# Fitting a minibinder to uroporphyrin-III C-methyltransferase

The surface this minibinder covers on bacterial uroporphyrin-III C-methyltransferase is a patchwork of loops and helices, where arginines and lysines mingle with a valine and two tryptophans. We compare variants of the 92-residue binder, each made from the best so far, the working design. All structures and binding outcomes here are computed predictions, with no measurements behind them.

Target: MVQVQLKRIYEPPQKSDGYRVLVDRVWPRGLSKDAAQIDLWMKDIAPSTALRKWFNHDPARWVGFQEKYRAELHELGDKLDELRARAKKEPVTLLYGAKDTEHNQAVVLRDVLAEKRSRSATR

Starting binder: MSELAKEFLEFAKVLYDDVDEDFAEVLITLFNLIAGGAPTEEEREEAIKEYKEYANEYELESAIDIIQEFLEDNGEPYNEEAAEILKEYARQ

A model of the two together, with the target as the first chain:
């Protein structure tokens, strides 16, 4: 069973986090490499800058953001497969810096990773 | 501060959760080094020294990357050599 968790990167690391992956485009301000204890900074899986500009942290745009980000992730199948393969071996924790724990890219990415790789993903 | 630099700062606020006044000054300093002109070696070294006192090498790399992205998106010239030198220096 694939297990993907979410955690704000400023919360303390724990052994239960398993494989820790930062999915932000930019490095979190004020956070040292030693404090972050990440296993991978997968910045290329983060939403495009254009999408982040469009979203502009606006909760009213959340549904649209999810649709647009899913479309971007459709082109990143190799990255999704890498995370899914790791999740079969140990828990994977997606780390993000955003203060809004409910409306951020990591939420969408977790949902996509939990979905079975469907026939539509090959189009 | 130029109008382009003001636009860059608004762009940065989309990507960073918080851009306080001190961080904004650091970003604009780096922006001016990379945008257009050919800064002297002394100017590059001083900017990196000041940034390292404020932030770590990953934060600097992120800042340089988004400056380049902004300039490219706006069809503006940027000093690719300066940006690469700053990134390598930051990793030391």
């Amino acid at each position: 069973m694939v297990q993907v968790q979410l955690k704000r990167i400023y919360e303390p690391p724990q052994k239960s986090d398993g494989y820790r992956v930062l999915v932000d485009r930019v490095w979190p301000r004020g956070l040292s490499k030693d404090a972050a204890q990440i296993d991978l900074w997968m910045k290329d899986i983060a939403p495009s800058t254009a999408l982040r500009k469009w979203f502009n942290h606006d909760p009213a745009r959340w549904v649209g953001f999810q649709e647009k980000y899913r479309a971007e992730l459709h082109e990143l199948g190799d990255k999704l497969d890498e995370l899914r393969a790791r999740a079969k071996k140990e828990p994977v924790t997606l780390l993000y810096g955003a203060k809004d724990t409910e409306h951020n890219q990591a939420v969408v990415l977790r949902d996509v990773l939990a979905e079975k790789r469907s026939r539509s993903a090959t189009r | 501060m130029s109008e382009l630099a003001k636009e860059f700062l608004e762009f940065a606020k989309v990507l960073y959760d918080d851009v306080d006044e001190d961080f904004a000054e650091v970003l604009i300093t780096l922006f001016n080094l990379i945008a257009g002109g050919a800064p002297t070696e002394e100017e590059r070294e001083e900017a990196i020294k000041e940034y390292k006192e404020y932030a770590n090498e990953y934060e600097l790399e992120s800042a340089i990357d988004i400056i380049q992205e902004f300039l490219e998106d706006n069809g503006e010239p940027y000093n690719e050599e300066a940006a690469e030198i700053l990134k390598e220096y930051a990793r030391q």

## Step 1: Glu61→Leu + Ser62→Asp

On binder helix 4, Glu61 forms a salt bridge with target Lys43, while Ser62 touches target Val26 and hydrogen-bonds to the backbone of target Trp27.

This variant should bind about as well as the working design, which stays. Leu61 loses the bridge, but Asp62 keeps serine's contacts and adds target Trp41 and Lys43, plausibly compensating.

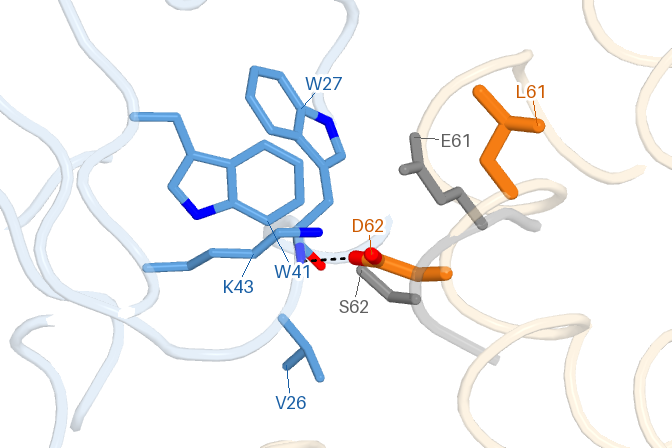
Ser62→Asp + Glu61→Leu beside target Val26, Trp27, Trp41 and Lys43, with old side chains gray, new ones orange and target residues blue. In every panel, a dashed line is a polar contact in that particular model; only those that persist from model to model count as bonds in the text.

## Step 2: Phe23→Glu + Asp65→Glu

Binder Phe23, on helix 2, rests against target Arg29, and Asp65, on helix 4, pairs with target Lys43.

The binder's predicted hold is weaker. Both glutamates form salt bridges with those same partners, so perhaps an exposed charge pair cannot replace an aromatic ring against arginine, though either change could be responsible.

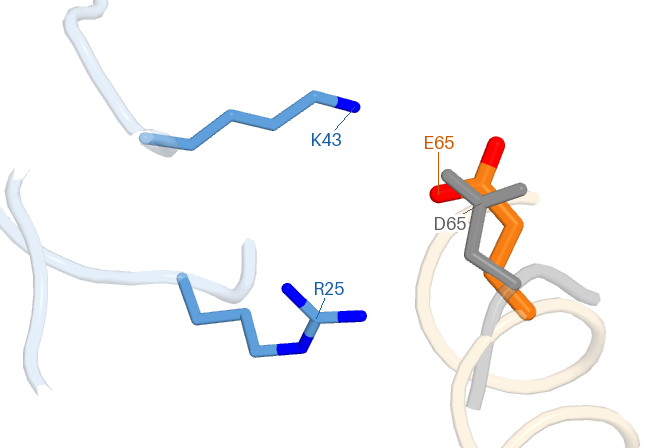
Asp65→Glu beside target Arg25 and Lys43.

## Step 3: Phe23→Arg + Glu69→Arg

Binder Phe23 touches target Arg29. Glu69, on helix 4, pairs with target Arg25 and hydrogen-bonds to target Thr49.

This is probably a far worse binder, with no reliable modelled placement. Both changes bring positive charge toward target arginines, making repulsion a likely cause.

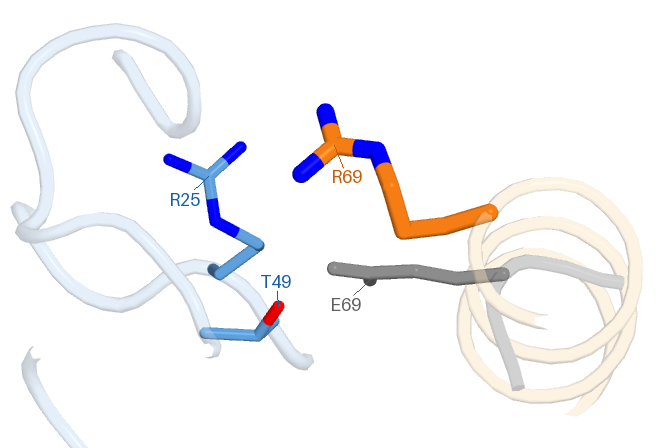
Glu69→Arg with target Arg25 and Thr49.

## Step 4: Asn56→Met + Glu57→Arg

Binder loop residue Asn56 hydrogen-bonds to the backbone of target Leu31, and its neighbor Glu57 pairs with target Lys33.

Predicted binding strength shrinks. Met56 finds no steady partner, and Arg57 only grazes target Gly30 and Leu31. The lost polar links probably explain the decline.

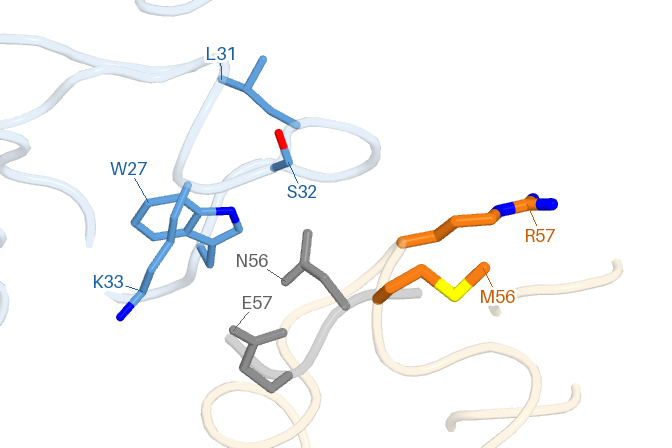
Asn56→Met + Glu57→Arg near target Leu31 and Lys33.

## Step 5: Asp17→Glu + Glu69→Asp

Binder loop residue Asp17 only brushes the target around Gly97 to Lys99. Binder Glu69 engages target Arg25 and Thr49.

The modelled interaction is strengthened, and both changes enter the working design. Glu17 settles against target Gly97 and Ala98, while Asp69 keeps the salt bridge but loses the Thr49 hydrogen bond. Target Arg29 trades a backbone hydrogen bond with binder Asp18 for one with binder Tyr54. Glu17's longer reach may help, but its effect is not isolated.

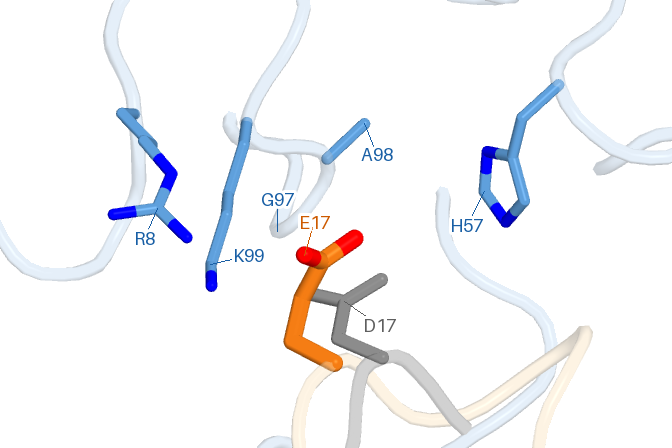
Asp17→Glu near target Gly97, Ala98 and Lys99.

## Step 6: Glu17→Tyr + Glu59→Gln

Binder Glu17 touches target Gly97 and Ala98. Glu59, on helix 4, lies against the target's Trp27, pairs with its Arg29 and hydrogen-bonds to its Gly30 backbone.

This variant should bind far less tightly. Tyr17 adds contact with target His57, but Gln59 loses the salt bridge and shifts its hydrogen bond to target Pro28. Binder Tyr54 also releases Arg29. Removing two acids from a basic surface is a plausible cause.

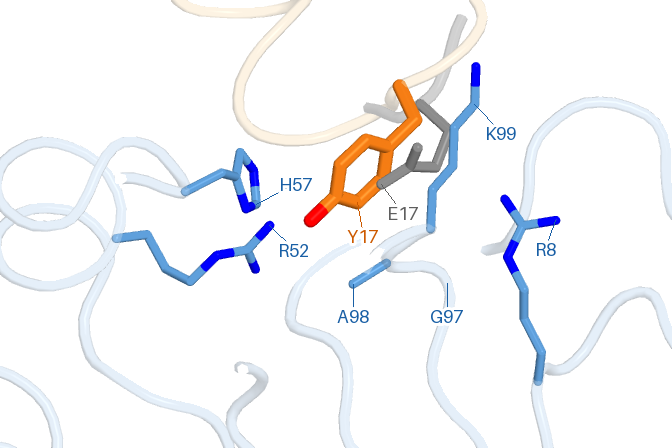
Glu17→Tyr near target His57, Gly97 and Ala98.

## Step 7: Tyr54→Trp + Glu59→Lys

Both binder residues hold target Arg29, Tyr54 through its backbone in helix 3 and Glu59 through its charge.

The predicted hold is much weaker, and no dependable bound arrangement emerges. Lysine may repel Arg29, though tryptophan's bulk could also interfere.

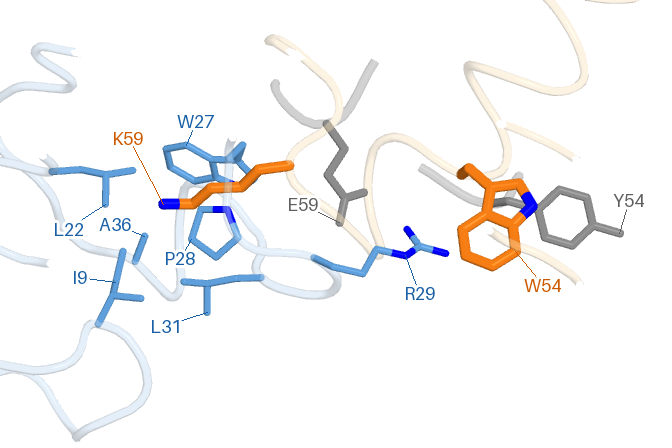
Glu59→Lys + Tyr54→Trp laid onto the earlier design's pose, near target Trp27, Pro28 and Arg29.

## Step 8: Leu15→His + Tyr58→Ala

Leu15, on binder helix 1, touches target Val26 and Arg52. Tyr58, on helix 4, covers target Trp27, Lys33 and Trp41.

The pair is predicted to be neutral and is not kept. His15 meets target Val26 and Thr49, neighboring helix 1 contacts shift, and Ala58 retains only Trp27. The tyrosine ring appears dispensable.

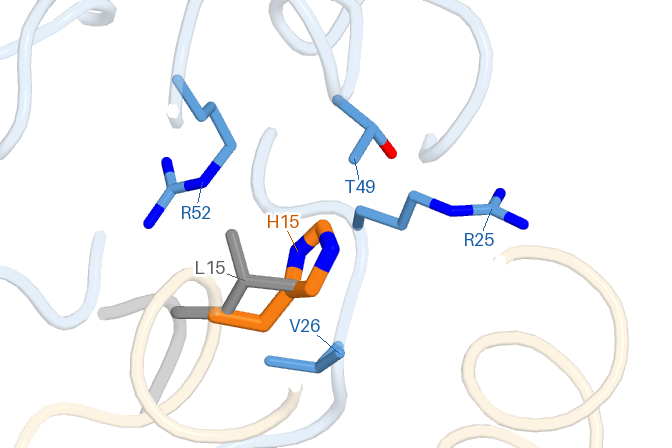
Leu15→His near target Val26, Thr49 and Arg52.

## Step 9: Glu61→Ser + Ser62→Thr

Binder Glu61 pairs with target Lys43, and binder Ser62 hydrogen-bonds to the target's Trp27 backbone.

Computed binding strength falls. Both links disappear, as does the bridge from binder Asp69 to target Arg25. Thr62 still touches target Val26, but its extra methyl may fit awkwardly, and unlike in step 1, nothing replaces the lost charge.

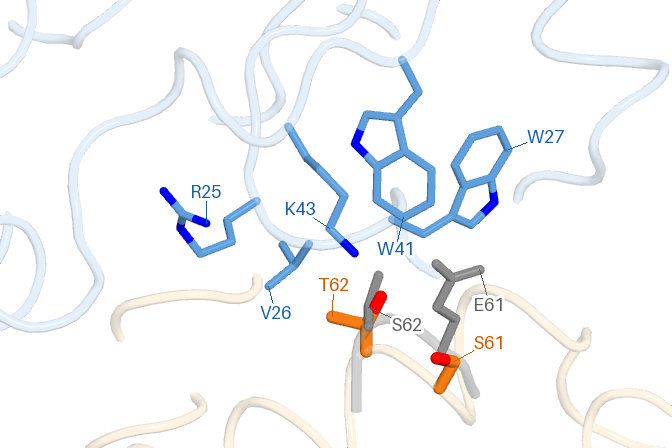
Ser62→Thr + Glu61→Ser near target Val26, Trp27 and Lys43.

## Step 10: Leu15→Lys + Ser62→Leu

Binder Leu15 and Ser62 both touch target Val26, from different helices.

The predicted interaction is greatly weakened, leaving the binder's position uncertain. Leucine cannot make serine's hydrogen bond and may crowd the site, while lysine may be repelled by target Arg52.

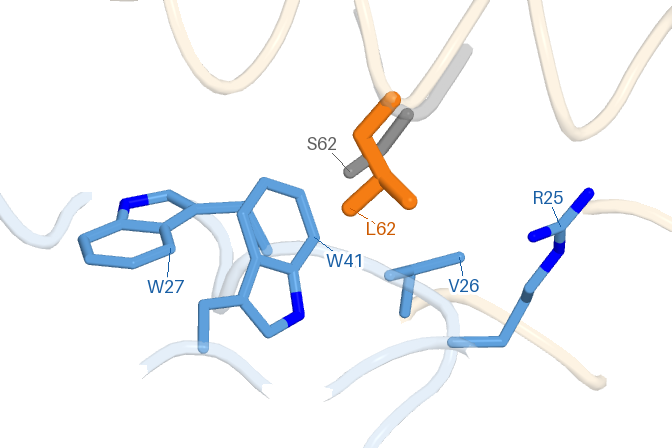
Ser62→Leu laid onto the earlier design's pose, near target Val26, Trp27 and Trp41.

## Step 11: Ala24→Thr + Tyr58→Asn

Ala24, on binder helix 2, has no steady target contact. Binder Tyr58 lies against target Trp27, Lys33 and Trp41.

This variant should bind more tightly, and it becomes the working design. Asn58 keeps both tryptophans, while Thr24 still has no partner. Binder Glu17 shifts toward target His57, and binder Val14 loses a hydrogen bond to target Arg52. These contacts do not readily explain the gain.

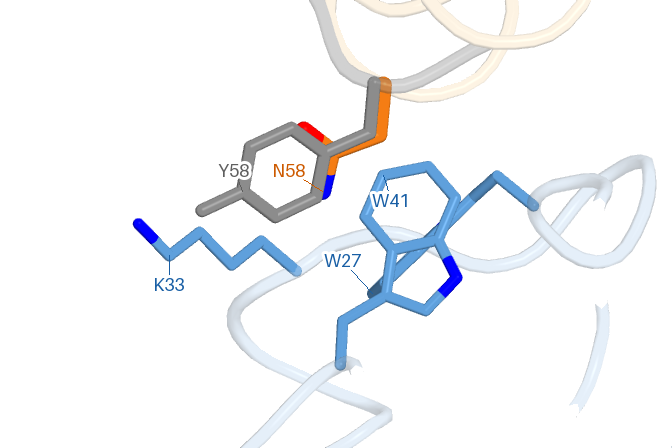
Tyr58→Asn beside target Trp27, Lys33 and Trp41.

## Step 12: Glu53→Lys + Asn58→Tyr

Glu53, on binder helix 3, makes no lasting contact, while binder Asn58 touches target Trp27 and Trp41.

The predicted hold is essentially unchanged, so the working design stays. Tyr58 adds a hydrogen bond to target Lys33, perhaps offset as binder Glu59 and Ile66 lose their packing against target Trp27 and Val26, respectively.

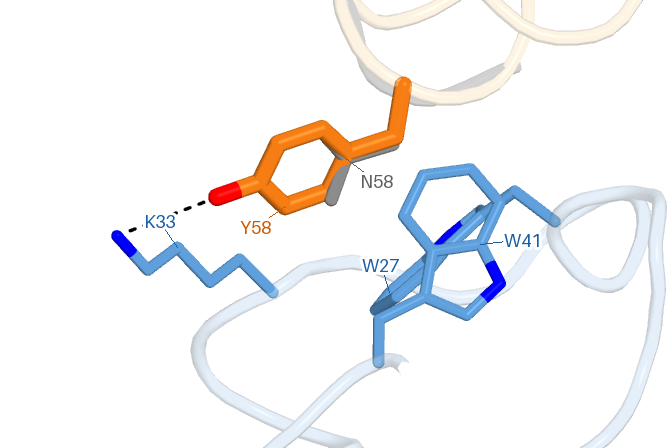
Asn58→Tyr beside target Trp27, Lys33 and Trp41.

## Step 13: Glu17→Ser + Asp20→Tyr

In the binder's first loop, Glu17 now touches target His57 and hydrogen-bonds to the target's Lys99 backbone. Binder Asp20 pairs with target Arg29.

This is probably a worse binder. Ser17 bonds to the target backbone at Gly97 and Ala98, but Tyr20 only skims Arg29. New bridges from binder Asp18 and Asp22 to target Arg8 and Arg29 apparently fail to compensate.

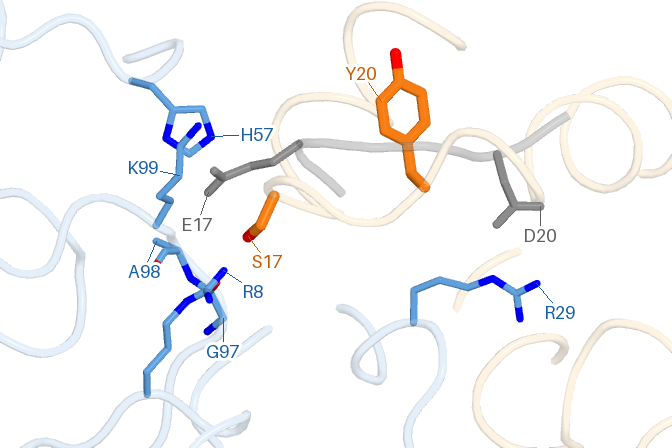
Glu17→Ser + Asp20→Tyr near target Arg29, Gly97, Ala98 and Lys99.

## Step 14: Phe11→Thr + Asn58→Tyr

Phe11, on binder helix 1, leans on target Thr49 and Lys53. Binder Asn58 meets the two target tryptophans.

Predicted binding strength persists, and neither change is kept. Thr11 hydrogen-bonds to target Lys53, possibly making up for the missing ring, and Tyr58 repeats the trade seen in step 12.

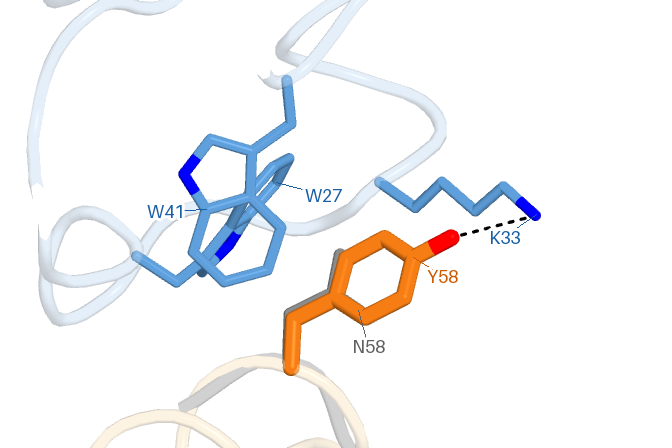
Asn58→Tyr with target Trp27, Lys33 and Trp41.

## Step 15: Asn58→Tyr + Glu80→Lys

Binder Asn58 touches target Trp27 and Trp41, whereas Glu80, on binder helix 5, has no steady partner.

The modelled interaction is preserved, and the working design stands. Lys80 stays unengaged and Tyr58 behaves as before. Since restoring tyrosine repeatedly makes little difference, Asn58 alone seems unlikely to explain step 11.

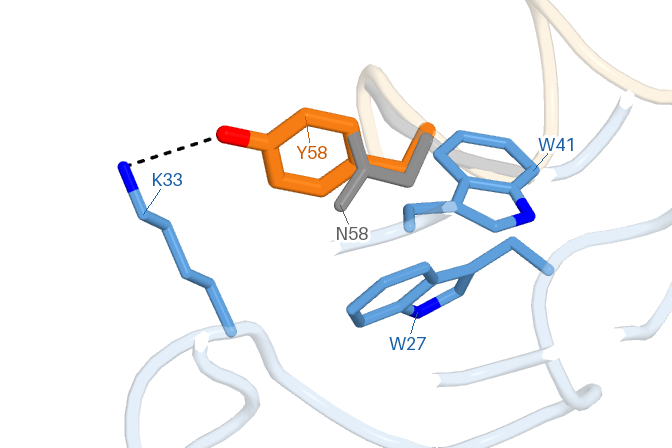
Asn58→Tyr near target Trp27, Lys33 and Trp41.

## Step 16: Phe11→Thr + Glu53→Lys

Binder Phe11 contacts target Thr49 and Lys53, while binder Glu53 makes no steady contact.

This variant should bind about as well as the working design, and is set aside. Thr11 both touches and hydrogen-bonds to target Lys53, and the new lysine finds no partner. Again, a polar link seems able to replace aromatic packing here.

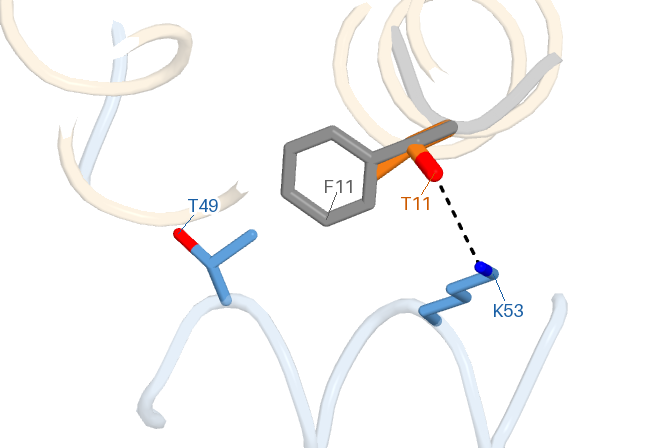
Phe11→Thr beside target Thr49 and Lys53.

## Step 17: Ser62→Met + Asp69→Trp

Binder Ser62 nestles against target Val26 and Trp41 while bonding to the Trp27 backbone. Binder Asp69 pairs with target Arg25.

The predicted hold is far weaker, with no trustworthy placement. Large hydrophobic side chains probably crowd helix 4's contact face while removing its polar anchors.

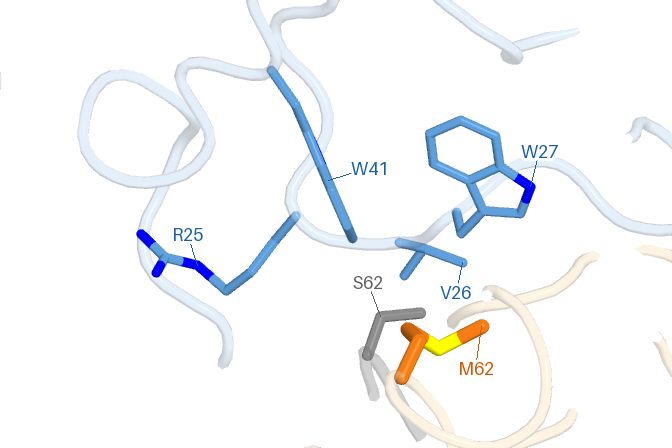
Ser62→Met with target Val26, Trp27 and Trp41.

## Step 18: Phe11→Pro + Glu61→Gln

Binder Phe11 rests on target Thr49 and Lys53, and binder Glu61 pairs with target Lys43.

This is predicted to be a worse binder. Pro11 retains only Lys53, and Gln61 scarcely reaches Lys43. Proline may distort helix 1, and the lost bridge may add to the cost.

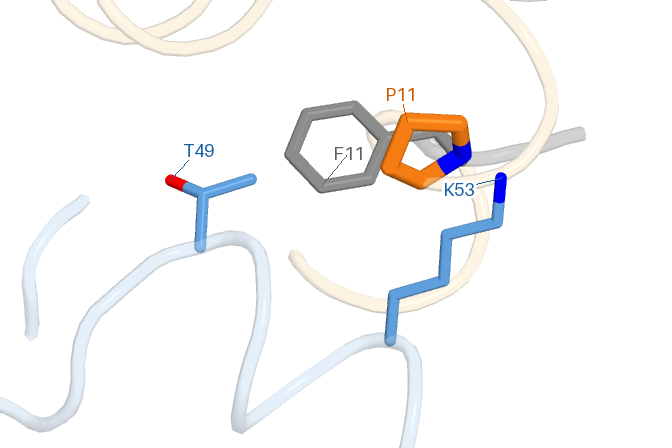
Phe11→Pro beside target Thr49 and Lys53.

## The best design

The step 11 design ranks highest. It carries Asp17→Glu + Ala24→Thr + Tyr58→Asn + Glu69→Asp and is predicted to bind far better than the start, with a confidently modelled interface.

Final binder: MSELAKEFLEFAKVLYEDVDEDFTEVLITLFNLIAGGAPTEEEREEAIKEYKEYANENELESAIDIIQDFLEDNGEPYNEEAAEILKEYARQ

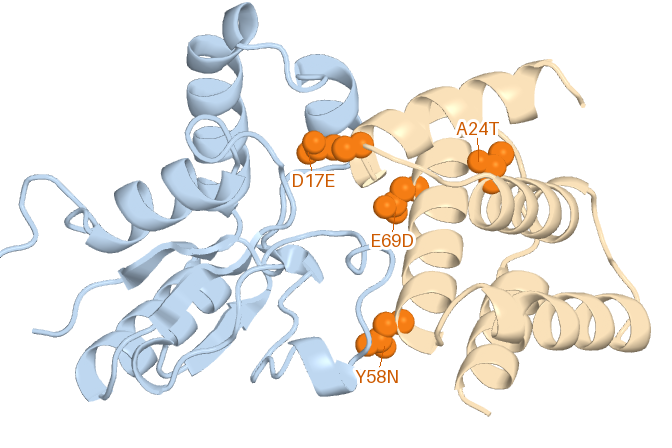
The final complex, with the target pale blue, the binder pale orange and side chains that differ from the start as orange spheres.

## What this target wants

The predictions favor acids facing the target's basic residues: binder Asp20 and Glu59 at target Arg29, binder Glu61 and Asp65 at target Lys43, and binder Asp69 at target Arg25. They also favor binder Glu17 reaching the target's Lys99 loop, binder Phe23 against Arg29, and binder Asn56 bonding to the target backbone. Binder position 62 seems to need a small hydrogen-bonding side chain, serine or aspartate, while position 58 tolerates several sizes and position 11 accepts phenylalanine or threonine.

Because the changes come in pairs, these preferences are inferences. The predictions argue against positive charge facing the target's arginines, uncompensated loss of interface acids, branching or bulk at binder position 62, and proline in helix 1.